Client: How does an antibody grip a leucine-bearing loop set among helices rich in charged and polar side chains? That is the problem at this site on Cmr5, a bacterial type III-B CRISPR protein.

The target is: MMTRDQCYAQAAHKRVSDLKQKYEQEEQKLKTYGSMAHKLPVLIRSAGLAQALTFLYARQLGLQGQLLTHLAETIGKEDDAHLLKDARNAPLREYMRLTQQVLDALLWYKRFAQSVLGVQPGEQTEEEVIENG

The starting Fv is: VH: QVQLVQSGAEVKKPGSSVKVSCKASGGNLNKIVISWVRQAPGQGLEYLGWININYGIKKYNEKFKGRVTITADKSTSTAYMELSSLRSEDTAVYYCARNSDSSDIASMFAYWGQGTMVTVSS VL: DVVMTQSPLSLPVTLGQPASISCRSSQSIEDAFGLTLLYWFQQRPGQSPRRLIYKVSNRDSGVPDRFSGSGSGTDFTLKISRVEAEDVGVYYCMQMYLGRGTFGQGTKLEIK

Consultant: It has to cover nonpolar surface while finding partners for the polar groups it shields from water. Every structure and outcome here is a computer prediction, with nothing measured. Numbering is sequential along each chain.

Client: What does VH W50F/N52Y do? Trp50 lies against target Gln60 and Leu61, and Asn52 hydrogen-bonds to the Leu61 backbone.

Consultant: Computed binding goes down sharply, and no reliable pose emerges. The smaller ring may cover less of the loop, or tyrosine may not fit where asparagine does; the swaps cannot be judged separately.

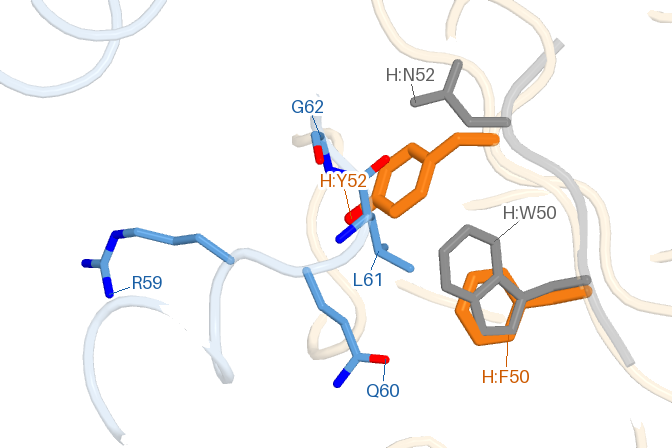
VH W50F/N52Y is overlaid on the earlier pose near target Gln60 and Leu61, with old side chains gray, new ones orange and target residues blue. The close-ups each come from a single predicted structure, whose polar contacts are dashed; the text counts only contacts that most of the models share.

Client: And VH K31V/W50R? Lys31 grazes target Glu127 and Ile130, while Trp50 covers Gln60 and Leu61.

Consultant: This variant ranks lower, and its placement is uncertain. A charged arginine is plausibly a poor cover for leucine, though Val31 may contribute.

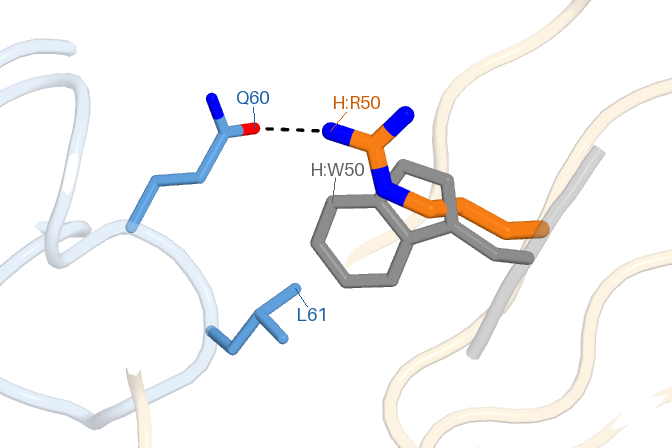
VH W50R is shown beside target Gln60 and Leu61.

Client: What about VH N54W/I105E? Asn54 hydrogen-bonds to target Lys29. Ile105 rests on target Ala58 and Gln60, sharing a backbone hydrogen bond with Ala58.

Consultant: It ranks far lower, with no trustworthy geometry. Tryptophan could disrupt the lysine pairing, and glutamate would be costly to bury in isoleucine's place.

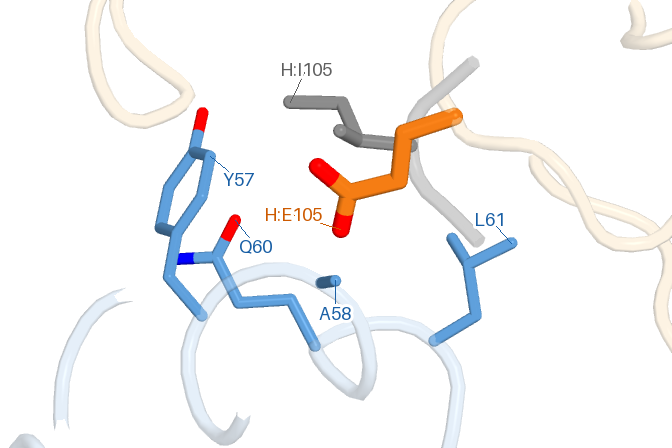
VH I105E appears with target Tyr57, Ala58, Gln60 and Leu61.

Client: VH Asp104 only brushes target Ala58, Arg59 and Leu61. How does D104E fare?

Consultant: Computed binding is about level, so the start remains the running best. The longer acid forms a salt bridge with target Arg59, but other contacts shift, and VH Asn54 loses a hydrogen bond to target Lys29. Gains and losses may cancel.

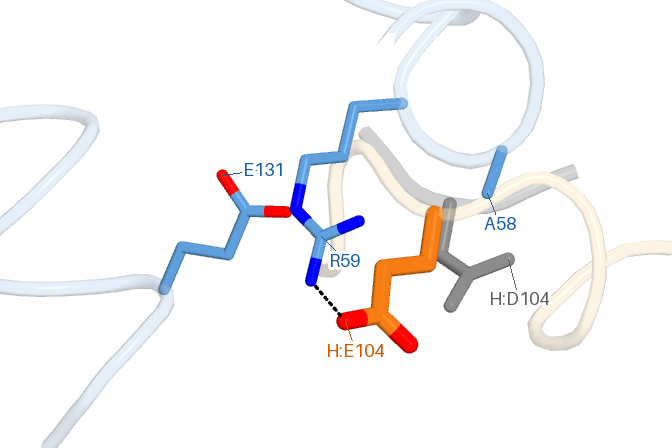
VH D104E is drawn with target Ala58, Arg59 and Glu131.

Client: Consider VH Y55H/I105L. Tyr55 nestles among target Tyr23, Lys29, Gly62 and Leu63, and Ile105 meets Ala58 and Gln60.

Consultant: Computed binding goes down, and the new contacts are unresolved. Histidine offers less nonpolar surface and leucine branches differently, so either could loosen the fit.

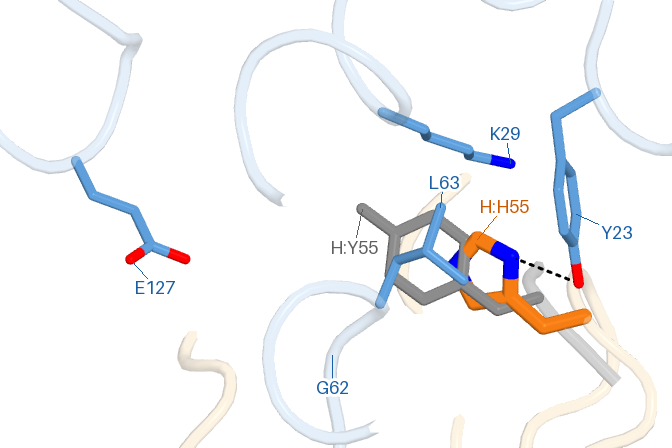
VH Y55H is shown among target Tyr23, Lys29, Gly62 and Leu63.

Client: And VH I57L/S103I? Ile57 touches target Leu63 and Gln66, while Ser103 bonds backbone to backbone with Leu61.

Consultant: The pair ranks lower and lacks a dependable pose. Altered shape at either position might be responsible, but there are no contacts to settle it.

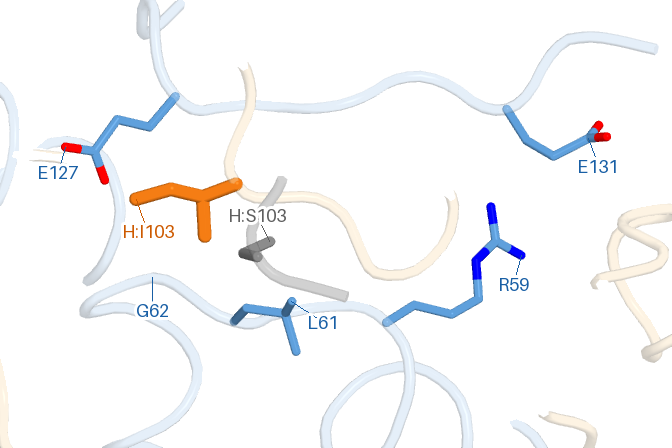
VH S103I appears near target Leu61, Gly62 and Glu127.

Client: What of VH S103Y/D104E, replacing that serine and the aspartate that skims target Arg59?

Consultant: Computed binding goes up, and this becomes the running best. Tyr103 keeps the backbone bond and adds packing against target Leu61, Gly62 and Glu127, while Glu104 pairs with Arg59. Since D104E alone changes little, the ring probably matters, by itself or together with the salt bridge.

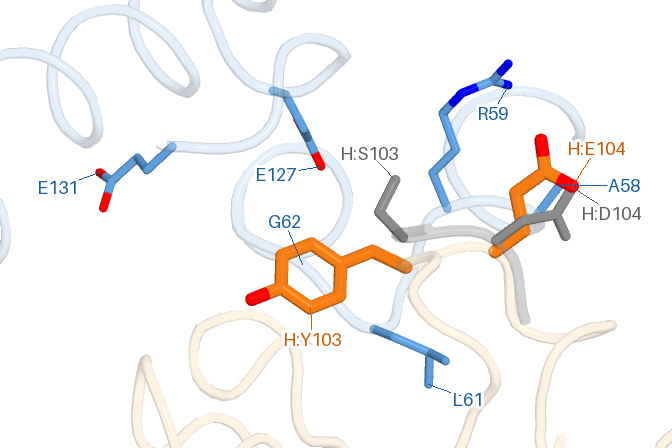
VH S103Y/D104E is drawn with target Arg59, Leu61, Gly62 and Glu127.

Client: From there, what does VH N28S/I105N do? Asn28 just reaches target Ile130, and Ile105 still sits on Ala58 and Gln60.

Consultant: It ranks lower. Ser28 has no stable contact. Asn105 bonds to the target Tyr57 backbone but gives up the Gln60 packing, and VH Tyr103 loses its backbone bond. The new polar contact may not repay those losses, though neither swap is isolated.

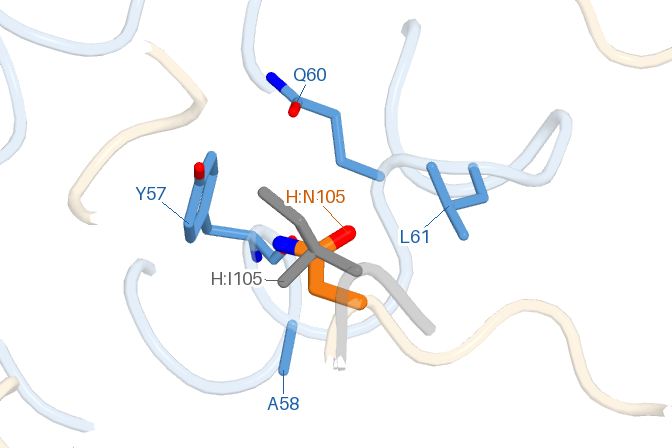
VH I105N is shown with target Tyr57, Ala58 and Gln60.

Client: VH Val33 leans on target Leu61. What happens with V33T?

Consultant: Computed binding goes down, although threonine still meets Leu61. The contacts leave this unexplained; my inference is that a hydroxyl is less comfortable than a methyl beside leucine.

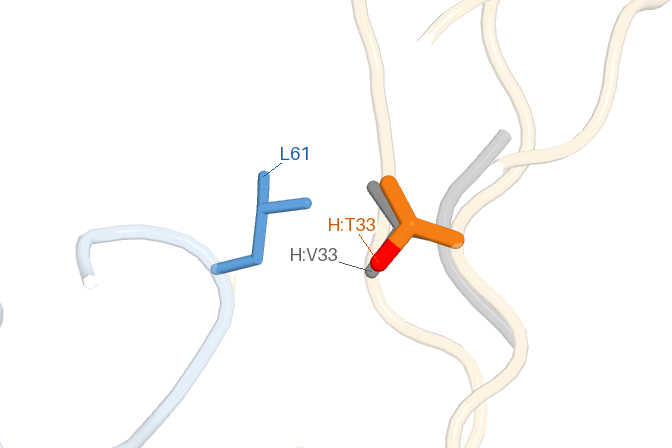
VH V33T appears beside target Leu61.

Client: And VH V33W with VL L35F? Besides that valine on Leu61, this replaces a leucine lightly touching target Ala58.

Consultant: The variant ranks far lower, with no convincing placement. Tryptophan may overfill the space beside Leu61, though the phenylalanine adds bulk too.

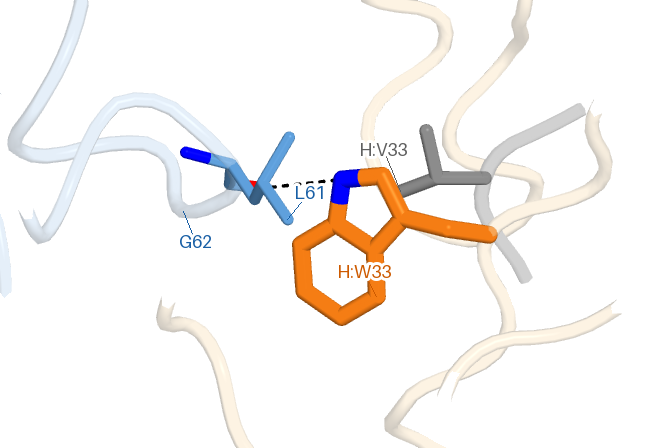
VH V33W is drawn with target Leu61 and Gly62.

Client: How about VH S107T with VL L98I? Ser107 grazes target Leu61, and Leu98 lies against Leu84 and Lys85.

Consultant: It ranks higher, and both swaps join the running best. Ile98 contacts target Ala81 and its backbone bonds to Tyr57, while VL Leu35 settles against target Ala58. Thr107 makes no lasting contact. The new branching may seat VL better, but this pair alone cannot assign credit.

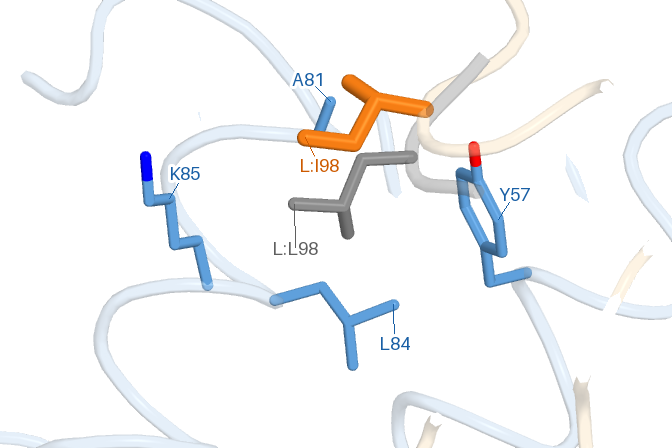
VL L98I is shown among target Tyr57, Ala81, Leu84 and Lys85.

Client: What if VL I98L restores leucine at that contact with target Tyr57 and Ala81, keeping VH Thr107?

Consultant: Computed binding goes down steeply, so Ile98 stays. Leucine retains both contacts and adds target Leu84, but VL Leu35 loses its packing with target Thr54 and Ala58, and VH Glu62 nears the like-charged target Asp79. Isoleucine matters in this background, perhaps by positioning its neighbours.

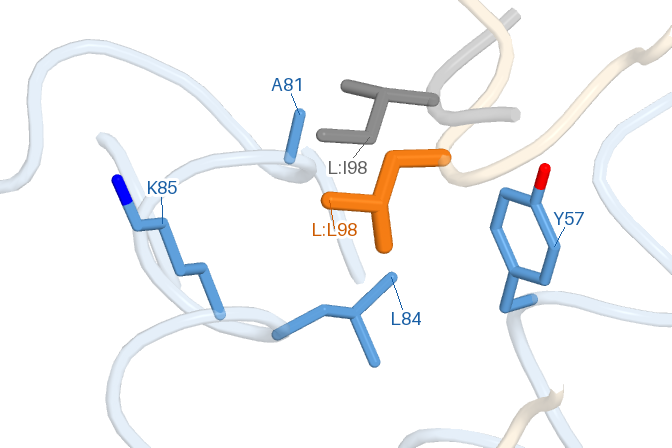
VL I98L appears with target Tyr57, Ala81 and Leu84.

Client: Take VH I105F with VL G99D. Ile105 contacts target Ala58 and Gln60, and the Gly99 backbone bonds to Tyr57.

Consultant: That ranks far lower. Phe105 spreads onto target Tyr57 and Leu61. Asp99 bonds to target Gln60 but sits near Asp80, and VH Lys59 loses its own Gln60 bond. Crowding and charge repulsion are both plausible.

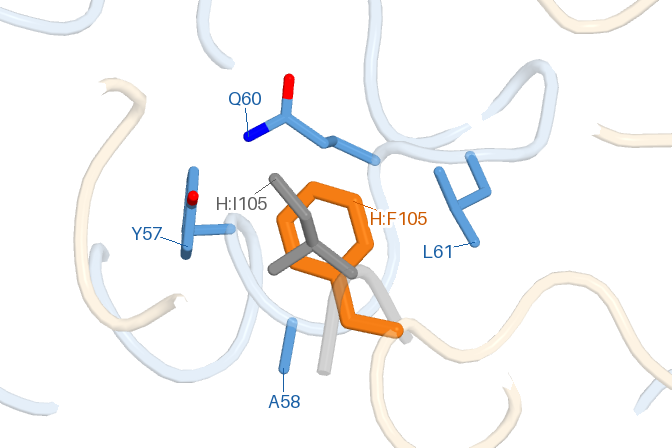
VH I105F, from the paired variant, is drawn with target Tyr57, Ala58, Gln60 and Leu61.

Client: And VH I105F alone, at that same Ala58 and Gln60 contact?

Consultant: Computed binding again goes far down, now without a credible pose. Phenylalanine is enough to cause a large loss, probably because it is too bulky here. The aspartate's own effect remains unknown.

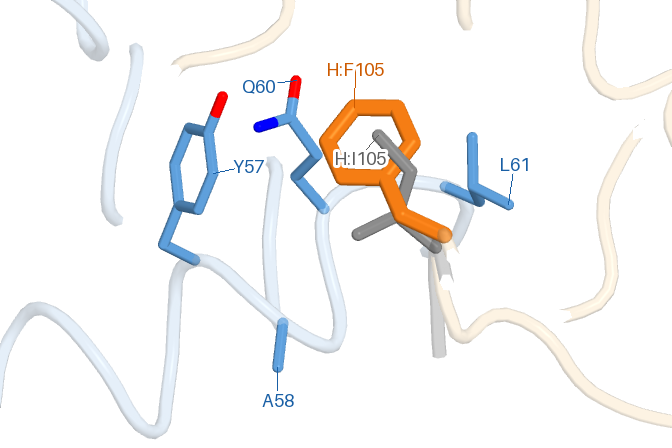
VH I105F alone is shown with target Tyr57, Ala58, Gln60 and Leu61.

Client: VH Ile57 now covers target Gly62, Leu63 and Gln66. What does I57N do?

Consultant: It ranks lower. Asparagine trades that packing for hydrogen bonds to the backbone of target Leu61 and Gly62. Such bonds largely replace ones made with water, so they may be worth less than nonpolar cover.

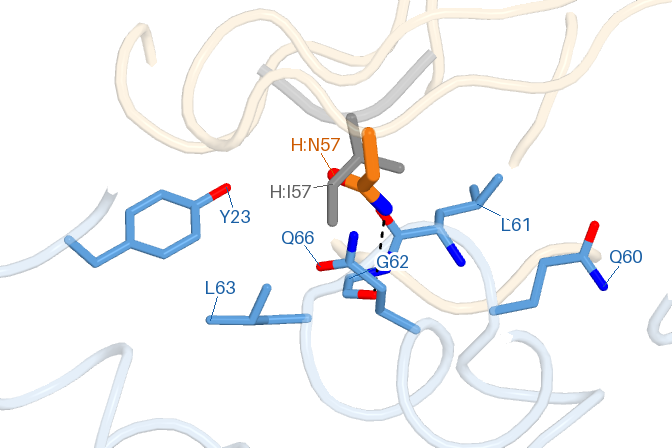
VH I57N appears near target Leu61, Gly62, Leu63 and Gln66.

Client: What about VH Y55F with VL G99Y? Tyr55 contacts target Lys29, Gly62 and Leu63 and hydrogen-bonds to Glu127; Gly99 bonds to Tyr57.

Consultant: Computed binding goes down. Phe55 meets target Tyr23 and Lys29 but loses the loop and Glu127. Tyr99 touches target Ala81, while the Tyr57 bond passes to VL Met96. Either the missing hydroxyl or the bulk replacing glycine could be responsible.

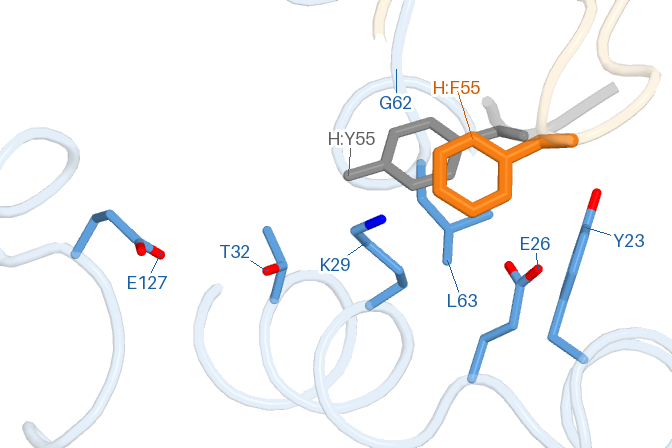
VH Y55F is drawn with target Tyr23, Lys29, Leu63 and Glu127.

Client: And VL D31L? Asp31 makes only glancing contact with target Thr54 and Arg88.

Consultant: This variant ranks higher and is carried forward. Leu31 merely brushes target Thr54, Tyr57, Leu84 and Arg88. VL Ala32 gains packing with Thr54, while VL Phe33 and Leu35 lose some elsewhere. The contacts give no clear explanation, though leucine may be easier to shield from water than an unpaired acid.

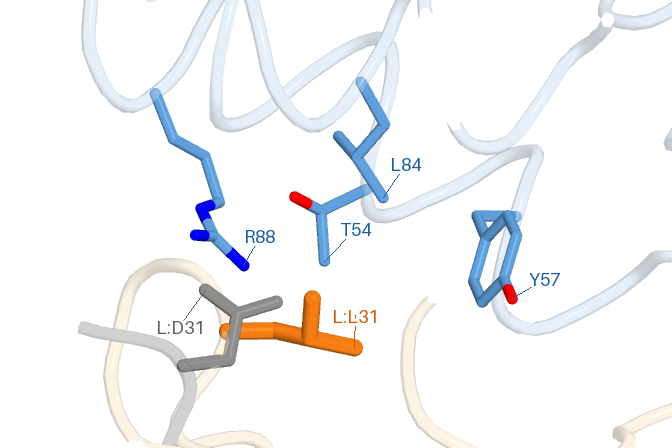
VL D31L is shown among target Thr54, Tyr57, Leu84 and Arg88.

Client: Which design ranks highest overall?

Consultant: The one carrying VH S103Y/D104E/S107T and VL D31L/L98I. It ranks far above the start, with a confidently predicted interface.

Its sequences are: VH: QVQLVQSGAEVKKPGSSVKVSCKASGGNLNKIVISWVRQAPGQGLEYLGWININYGIKKYNEKFKGRVTITADKSTSTAYMELSSLRSEDTAVYYCARNSDSYEIATMFAYWGQGTMVTVSS VL: DVVMTQSPLSLPVTLGQPASISCRSSQSIELAFGLTLLYWFQQRPGQSPRRLIYKVSNRDSGVPDRFSGSGSGTDFTLKISRVEAEDVGVYYCMQMYIGRGTFGQGTKLEIK

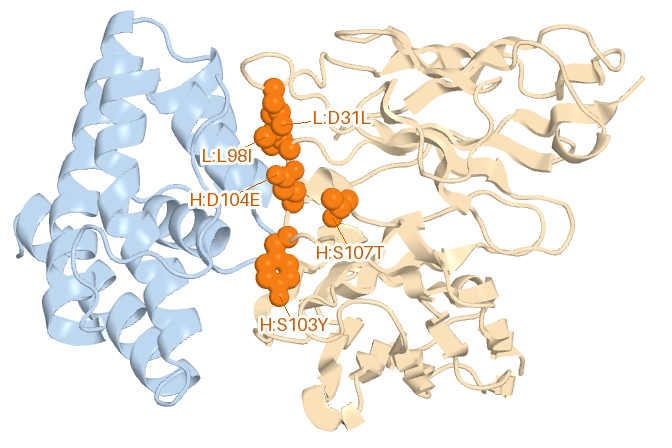
The whole complex shows the target in pale blue, the binder in pale orange and side chains that differ from the start as orange spheres.

Client: So what does this target want from a binder?

Consultant: The predictions favor a nonpolar enclosure for target Leu61, built from VH Val33, Trp50, Tyr103 and Met108, with VH Asn52 bonding to its backbone. Alongside, they favor VH Tyr55 and Ile57 over target Gly62 and Leu63, and VH Ile105 against target Ala58 and Gln60. Polar partners complete the rim: VH Asn54, Lys59 and Glu104 meet target Lys29, Asp80 and Arg59 respectively. In VL, the preference is for isoleucine at 98, by target Ala81 and Leu84, and leucine over aspartate at 31.

Single swaps argue against polar replacements at VH 33 and 57, phenylalanine at VH 105 and leucine at VL 98. Paired swaps suggest, less firmly, keeping VH Trp50, VH Tyr55 and VL Gly99. An added hydrogen bond or salt bridge does not by itself ensure better predicted binding, especially when it costs existing packing.